Client: How does a small protein grip a surface where acidic side chains, lysines and greasy patches lie side by side, with strand and loop backbone exposed between them? The target is the Polymerase beta nucleotidyltransferase domain-containing protein from Eubacteriales, and the binder is a 75-residue minibinder.
Target sequence: MGGAKVVKIKEKLYDLKWQKIQAFLPILLETLPLEIGLYGSLARGDFKASSDIDLYVLYEEMPKGTQKGEIYEEAYDRGIDLLISSYKAFYETDSVFCKNVLRDRKIIWKK
Starting binder: SLEELMEEVKEIFEEIEEAFDKRFEAIMNMPSNGDEEENERLEREYKKLNREWARFWLAYKARMEELERLKRRSR

The predicted pose of the binder on its target:
């Protein structure tokens, strides 16, 4: 009985977090990324209302200076924890951190 | 001059950005050893570093905007 009510609450929480992501996506796409995805609890489906919104974005070449600052500012203002990496480092480097992200990730946009 | 001060602030920003980049790189290049607890710690460190960088960027931006306003009033 409580299971169905919990599922509906969780769907509403996901939709609220998704709305924040959708508002951010156009800003990210202007930076010419190769891939954007979810990781962490949102990607796994075990998120709570207090959970971070964990996104990653991959570039051929890392942004720098003002462009980089503006990307982080927009994510920060929206409560989004943004992981920025190159495509090569994310997929081709044997990194403990990146392997855990890849285990859970869900691609939401790809060039 | 205000122009000279703005250039000095920009040079400091670039040095600090490079220091942040090295810290990010160290986390991202940690070799795999299969330890789940270590990975959770690295993720927390990455997120903390992200927030430090965002706060630093905001402070830099605010400083440059203030100096630009002063420069326009003094011409």
């Amino acid at each position: 009985m409580g299971g169905a009510k919990v599922v509906k609450i969780k769907e509403k929480l996901y939709d609220l977090k998704w709305q924040k992501i959708q508002a951010f996506l156009p800003i990210l796409l202007e930076t010419l990324p190769l891939e954007i995805g979810l990781y962490g609890s949102l990607a796994r489906g075990d998120f709570k209302a207090s959970s971070d919104i964990d996104l990653y974005v991959l570039y051929e070449e890392m942004p720098k200076g003002t462009q980089k600052g503006e990307i982080y500012e927009e994510a920060y203002d929206r409560g989004i924890d943004l992981l920025i990496s190159s495509y090569k480092a994310f997929y081709e480097t044997d990194s403990v951190f990146c392997k855990n992200v890849l285990r859970d990730r869900k691609i939401i946009w790809k060039k | 001059s205000l122009e000279e001060l703005m250039e000095e602030v920009k040079e400091i920003f670039e040095e600090i950005e490079e220091a942040f980049d090295k810290r990010f790189e160290a986390i991202m290049n940690m070799p795999s050893n299969g330890d789940e607890e270590e990975n959770e710690r690295l993720e927390r460190e990455y997120k903390k570093l992200n927030r430090e960088w965002a706060r630093f960027w905001l402070a830099y931006k605010a400083r440059m905007e203030e100096l630009e306003r002063l420069k326009r009033r003094s011409r």

Consultant: First, a caution: nobody has measured binding here, and both the structures and the effects we discuss come from a structure prediction model. In the starting model, two binder helices and the loop joining them cover the site. Helix 1 brings F13 and E17 to the target's G65, D21 to its lysines K64 and K68, and M28 to L83, F97 and C98. The loop runs along the target's D94 to V96. Helix 2 sets Y46 on L83 and F97, K47 and R51 among the acids D52, D54 and D81, and W53 and W57 along the target helix that carries K68, E70, Y72 and E73.

Client: Trial 1 pairs D to I at position 35 with Y to W at position 46. D35, in the loop, only grazes the target's V96. Y46, in helix 2, packs on L83 and F97 and hydrogen-bonds to the backbone of I84. What happens?

Consultant: The pair is predicted to be tolerated, with no real change, so the working design stays as it is. I35 finds no lasting partner. W46 packs on L82, L83 and F97 but loses the hydrogen bond, and the binder's M28 lets go of L83. Perhaps the wider aromatic packing roughly offsets the lost polar contact.

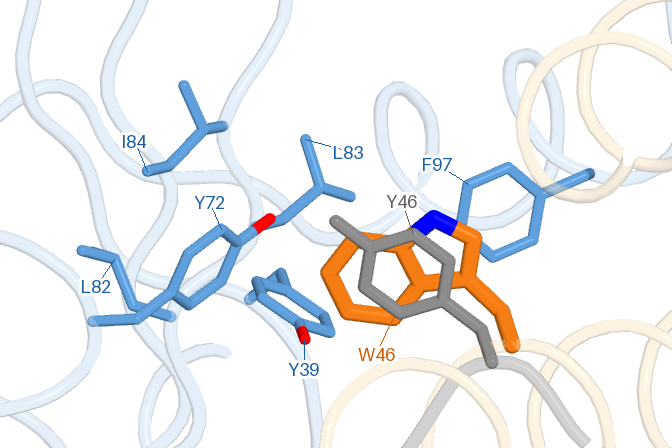
Y to W at position 46, with the old side chain in gray, the new one in orange and target residues Y39, Y72, L82, L83, I84 and F97 in blue. Each close-up shows one of several predicted models, with close polar atoms joined by dashes; a bond that most other predictions lack is treated as absent in the text.

Client: Trial 2 makes S to D at position 32 and W to Y at position 57. S32, in the loop, packs on the target's D94 and V96 and pairs backbone to backbone with D94. W57, in helix 2, packs on T66, G69 and E73, with hydrogen bonds to E73 and the backbone of G69.

Consultant: Together these are predicted to be advantageous, and both join the working design. D32 now forms a salt bridge with the target's K99 and still packs on V96. Y57 keeps its packing, adds E70 and hydrogen-bonds to it. An acid beside a lysine is a sensible match, though the trial can't say which swap brings the gain.

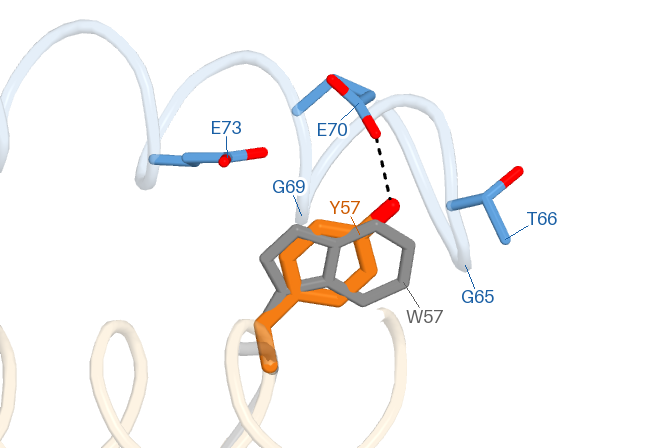
W to Y at position 57, beside target residues G65, T66, G69, E70 and E73.

Client: Trial 3 has L to G at position 42 and R to L at position 51, both in helix 2. L42 hardly meets the target's V96. R51 forms salt bridges with D52 and D81 and packs on Y76.

Consultant: A predicted loss, so the working design is unchanged. The model doesn't settle on a placement for this variant, so its new contacts can't be read. Leucine has no charge to offer two aspartates, which may be part of the reason, but the glycine could contribute too.

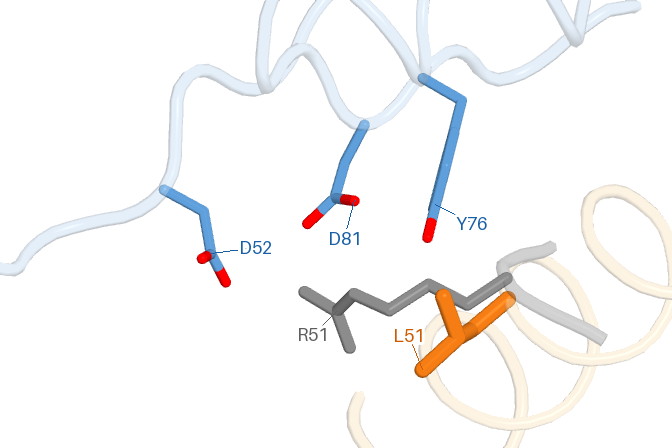
R to L at position 51, near target residues D52, Y76 and D81.

Client: In trial 4, M becomes Y at position 30 and Y becomes K at position 57. M30, in the loop, pairs with V96 through backbone alone. Y57 packs on T66, G69, E70 and E73 and hydrogen-bonds to E70.

Consultant: This is predicted to be severely damaging, and neither swap is kept. Again there is no dependable pose to inspect. Lysine could in principle attract E70 and E73, so charge is no obvious culprit; losing the aromatic ring may matter more. Position 30 changes as well, so that stays a guess.

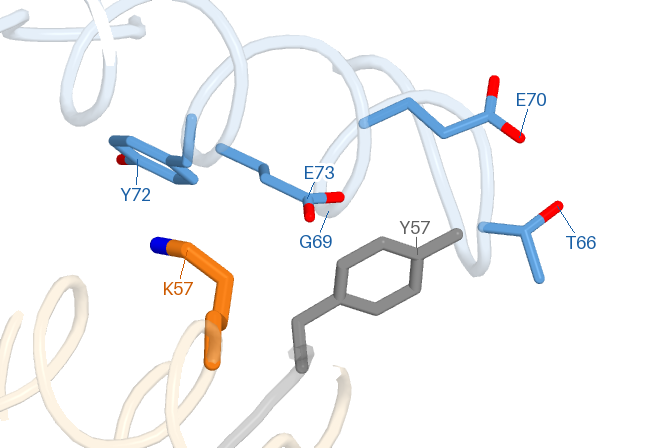
Y to K at position 57, with target residues T66, G69, E70, Y72 and E73.

Client: Trial 5 is one swap, E to W at position 17 in helix 1. E17 hydrogen-bonds to the backbone of G65, and packs on and forms a salt bridge with K68.

Consultant: On its own, it is predicted to be badly damaging, and E17 stays. The variant's position is too uncertain to list contacts. The likely reason is charge: tryptophan can't form a salt bridge with K68.

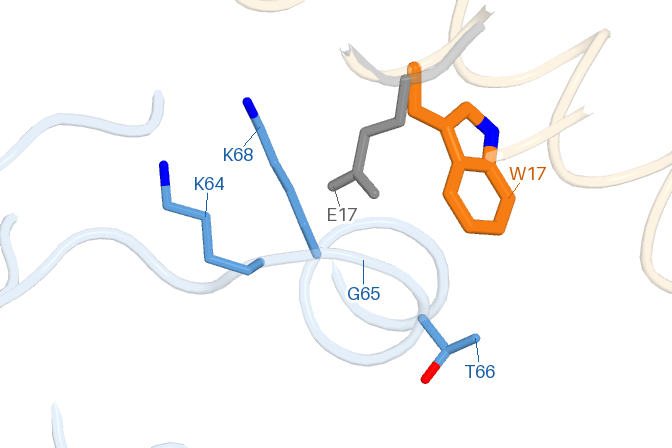
E to W at position 17, around target residues K64, G65, T66 and K68.

Client: Trial 6 changes three helix 2 residues: E to K at position 43, A to D at position 54 and Y to F at position 57. E43 packs on F97 but sits near D54, a like charge. A54 packs on Y76. Y57 has the contacts it had in trial 4.

Consultant: The model expects a large loss, and the working design stands. It gives no reliable interface for the trio. K43 ought to ease the repulsion from D54, so that swap doesn't obviously explain the result. F57 keeps the ring but loses the hydroxyl, and D54 of the binder adds a charge; the contacts can't separate them.

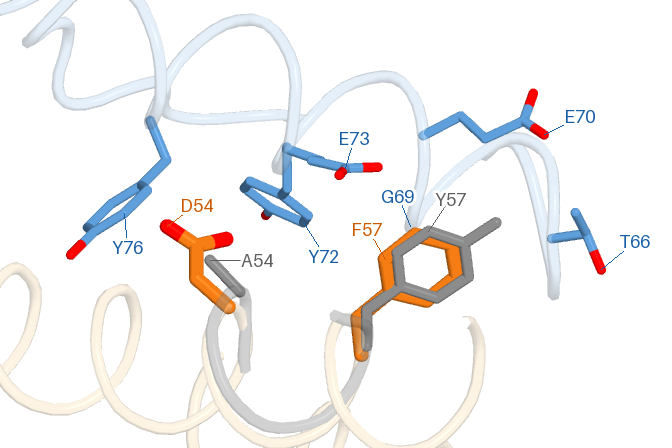
Y to F at position 57 and A to D at position 54, facing target residues T66, G69, E70, Y72, E73 and Y76.

Client: Trial 7 is L to A at position 42 with A to S at position 54. As before, L42 scarcely reaches V96, and A54 packs on Y76.

Consultant: Predicted to be heavily damaging, so both originals remain. The two swaps look modest and the new pose is unsettled. The contacts don't explain so large an effect.

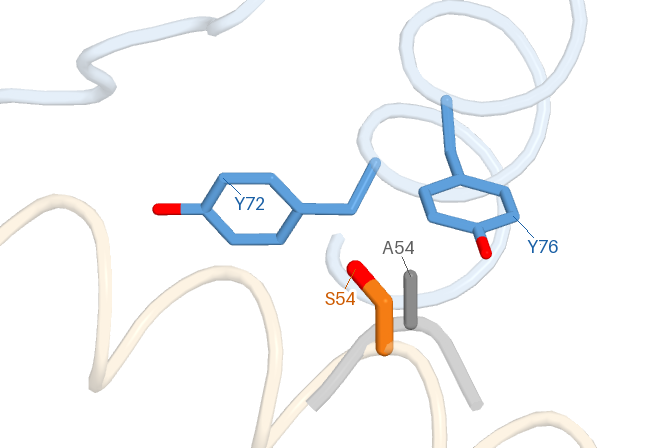
A to S at position 54, beside target residues Y72 and Y76.

Client: Trial 8 tests F to N at position 13 alone. F13, in helix 1, packs on the target's G65.

Consultant: A large predicted loss, and this time one swap accounts for it. F13 stays. No firm contacts can be given for N13, but a small polar side chain probably can't replace the greasy surface of phenylalanine.

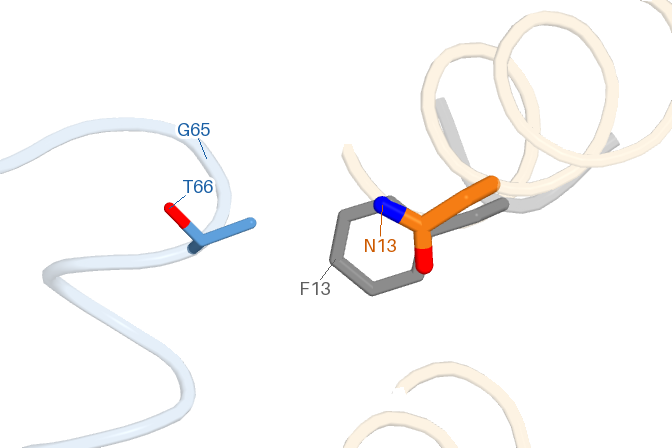
F to N at position 13, by target residues G65 and T66.

Client: Trial 9 alters three places in helix 2: Y to L at position 46, N to M at position 50 and W to H at position 53. Y46 packs on L83 and F97, N50 hydrogen-bonds to the backbone of L82, and W53 packs on K68 and Y72.

Consultant: The set is predicted to be very damaging and is dropped. The model can't place it clearly. Methionine can't make N50's side-chain hydrogen bond, and leucine has no aromatic ring, but three swaps at once leave the blame unassigned.

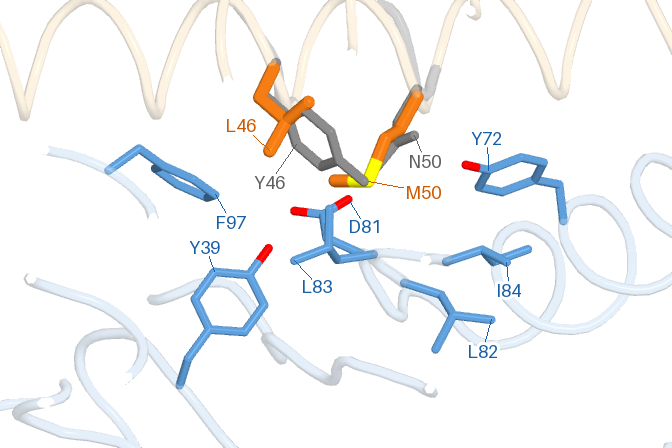
N to M at position 50 and Y to L at position 46, among target residues Y39, Y72, D81, L82, L83, I84 and F97.

Client: Trial 10 combines P to R at position 31, D to Y at position 32 and Y to W at position 46. P31 brushes D94, S95 and V96. D32 packs on V96 and forms a salt bridge with K99. Y46 packs on L83 and F97.

Consultant: A predicted loss, of ordinary size; the working design keeps all three originals. R31 just grazes V96, Y32 still packs on V96, and W46 holds both of its partners. The clearest thing to go is the salt bridge to K99, so lost charge pairing is a fair suspicion, not a proven cause.

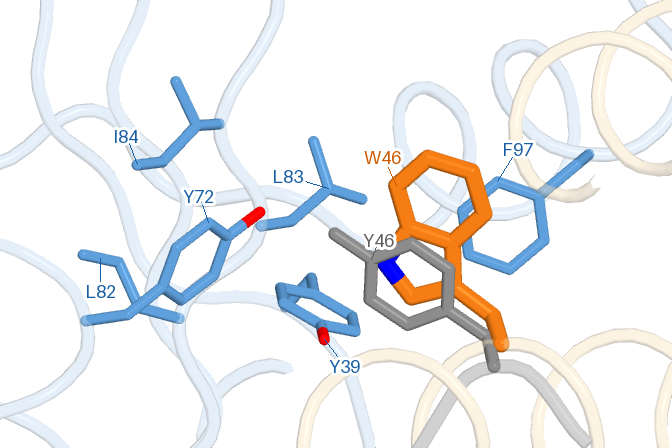
Y to W at position 46, with target residues Y39, Y72, L82, L83, I84 and F97.

Client: Trial 11 is W to F at position 53, by itself. W53 packs on the target's K68 and Y72.

Consultant: That is predicted to be advantageous, and F53 enters the working design. It packs on the same two residues, while the binder's N50 and A54 now reach Y72 too. Some contacts go: E17's packing on K68, D21's salt bridge with K64 and Y57's packing on E73. A smaller ring may leave the neighbors more room at Y72.

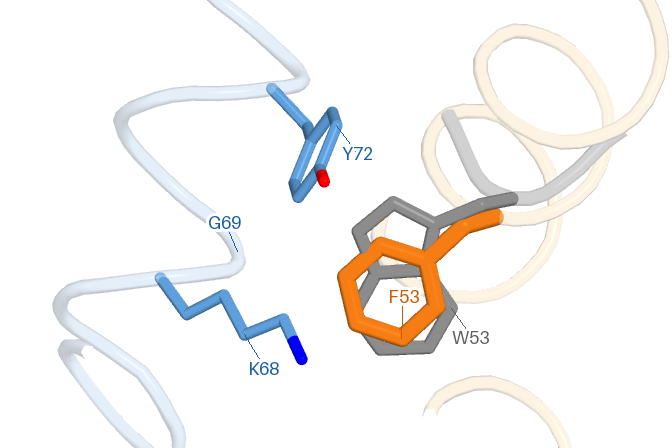
W to F at position 53, over target residues K68, G69 and Y72.

Client: Trial 12 makes I to Q at position 27, K to R at position 47 and Y to H at position 57. I27, in helix 1, barely meets F97. K47 forms salt bridges with D52, D54 and D81 and packs on D81. Y57 packs on T66, G69 and E70 and hydrogen-bonds to E70.

Consultant: Together they are predicted to be strongly damaging, and none is adopted. The new interface isn't resolved well enough to read. Arginine keeps K47's positive charge, so charge alone doesn't explain the loss, and the trial doesn't isolate any swap.

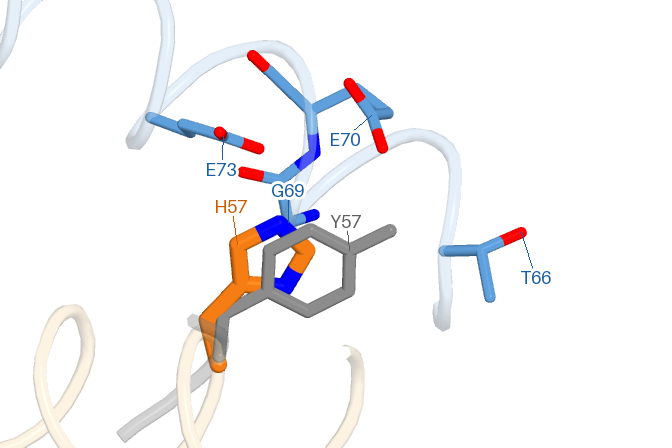
Y to H at position 57, laid onto the earlier design's pose, with target residues T66, G69, E70 and E73.

Client: Trial 13 puts V for Y at position 46 and P for K at position 61, both in helix 2. Y46 packs on L83 and F97 and hydrogen-bonds to the backbone of I84. K61 forms salt bridges with E70 and E73.

Consultant: A large predicted loss; the working design doesn't move. The variant has no trustworthy pose. Proline tends to disrupt a helix and carries no charge for the two glutamates, while valine lacks the ring and hydroxyl of Y46. Either could be responsible.

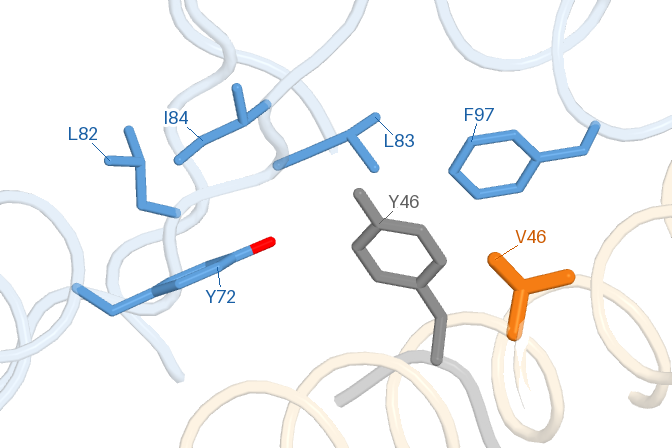
Y to V at position 46, near target residues Y72, L82, L83, I84 and F97.

Client: Trial 14 joins L to Q at position 5, M to V at position 30 and N to W at position 50. L5, in helix 1, has no lasting contact. M30 pairs with V96 through backbone. N50 packs on Y72 and hydrogen-bonds to the backbone of L82.

Consultant: The trio is predicted to be advantageous, and all of it is carried forward. Q5 still touches nothing steadily. V30 keeps the backbone pairing and adds packing on V96. W50 gives up its hydrogen bond but packs on Y72, A75, Y76, I80 and D81. That broad aromatic surface is a plausible source of the gain, though not an isolated one.

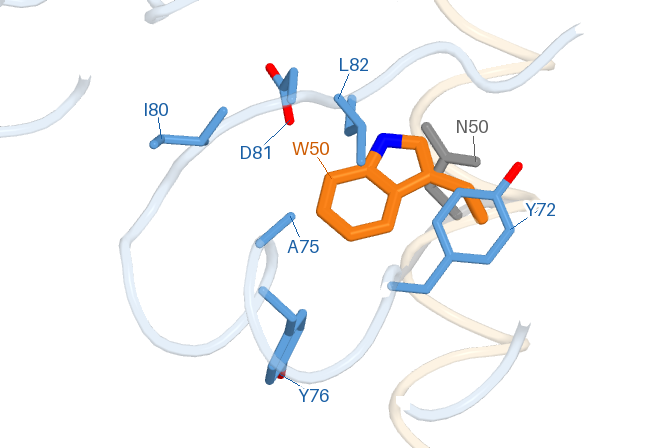
N to W at position 50, among target residues Y72, A75, Y76, I80, D81 and L82.

Client: Trial 15 offers E to Y at position 17 and R to E at position 55. E17 hydrogen-bonds to the backbone of G65, and packs on and forms a salt bridge with K68. R55, in helix 2, packs on Y76.

Consultant: A predicted loss, so E17 and R55 stay. Y17 packs on K64, G65 and K68 and keeps the hydrogen bond to G65, but its salt bridge is gone. E55 packs on Y76 and hydrogen-bonds to it. The missing charge at position 17 may outweigh the added packing, if that swap is the cause.

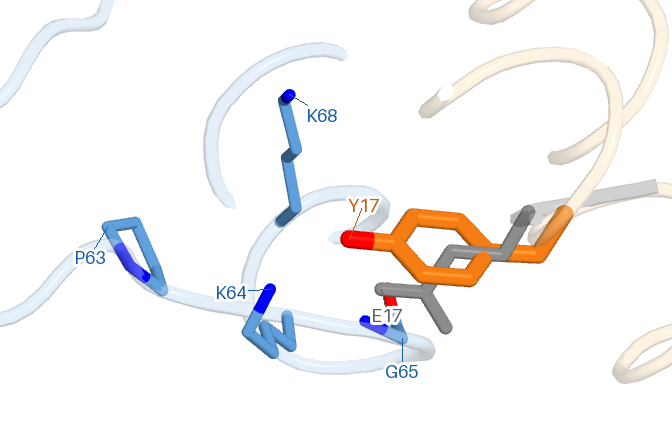
E to Y at position 17, against target residues P63, K64, G65 and K68.

Client: Trial 16 has F to A at position 24 and L to R at position 58. F24, in helix 1, packs on L83. L58, in helix 2, packs on E73 and Y76.

Consultant: The pair is predicted to be advantageous, and both swaps join the working design. A24 has no steady partner, but the binder's M28 now packs on L83. R58 packs on E73 and forms salt bridges with E73 and D77. A positive charge suits that acidic stretch, which may explain the gain, though F24 changes too.

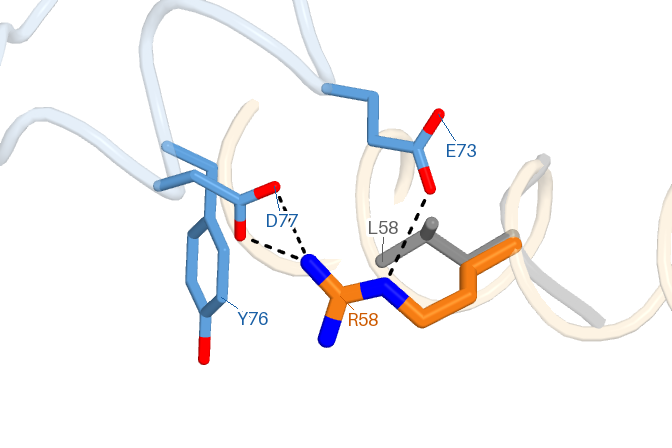
L to R at position 58, reaching target residues E73, Y76 and D77.

Client: Trial 17 makes E to N at position 43 and F to W at position 53. E43 packs on F97 with D54 close by. F53 packs on K68, G69 and Y72.

Consultant: The prediction is a large loss, and neither is taken up. N43 still packs on F97. W53 holds K68 and Y72 but not G69, and the binder's M28 loses L83 and C98. Tryptophan's extra bulk may be a poor fit, but the contacts don't fully account for so big a drop.

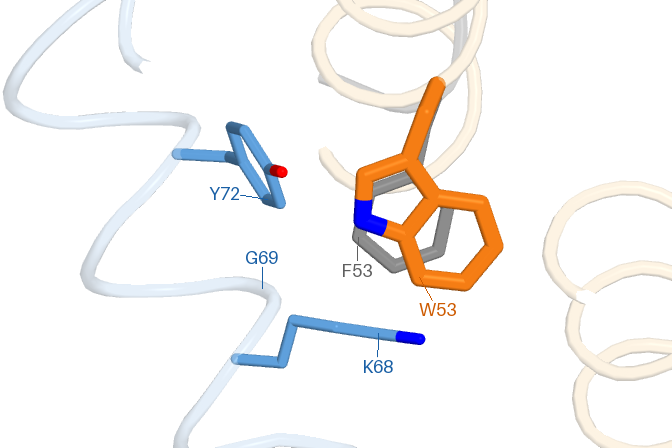
F to W at position 53, with target residues K68, G69 and Y72.

Client: So which design comes out best?

Consultant: The one from trial 16, predicted to be far better than the start. It carries Q5, A24, V30, D32, W50, F53, Y57 and R58.
Best binder: SLEEQMEEVKEIFEEIEEAFDKRAEAIMNVPDNGDEEENERLEREYKKLWREFARFYRAYKARMEELERLKRRSR

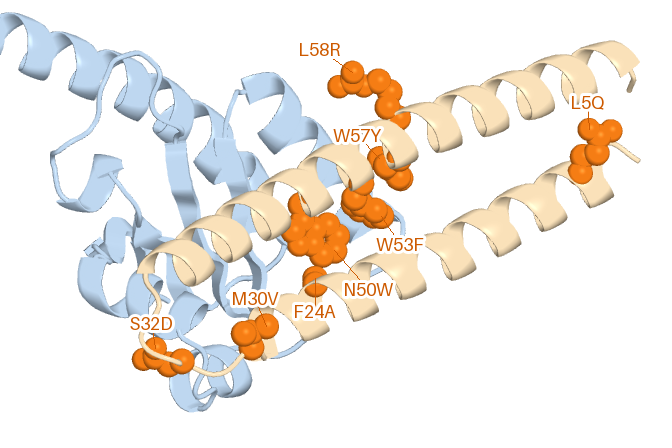
The whole final complex, with the target in pale blue, the binder in pale orange and the side chains that differ from the start as orange spheres.

Client: What does this target want from a binder?

Consultant: The firmest lessons come from single swaps. The predictions favor a greasy aromatic at position 13 against G65, an acid at position 17 for K68 and the G65 backbone, and phenylalanine rather than tryptophan at position 53 over K68 and Y72.

The rest comes from combined swaps, so hold it more loosely. The predictions favor positive charge at positions 47, 51, 58 and 61, facing the target's acids D52, D54, D81, E70, E73 and D77. They favor tyrosine at position 57, where K, F and H all appear in losing sets, and an aromatic at position 46 on L83 and F97, where W is tolerated once. Tryptophan at position 50 looks useful along Y72, as does aspartate at position 32, though its salt bridge to K99 is absent from the final model.

What to avoid, on these predictions, is trading the acid at position 17 for an aromatic, removing positive charge opposite the acids, or putting proline into helix 2. Leave L42, E43 and A54 alone too: every set that changes them loses, for reasons the contacts don't settle.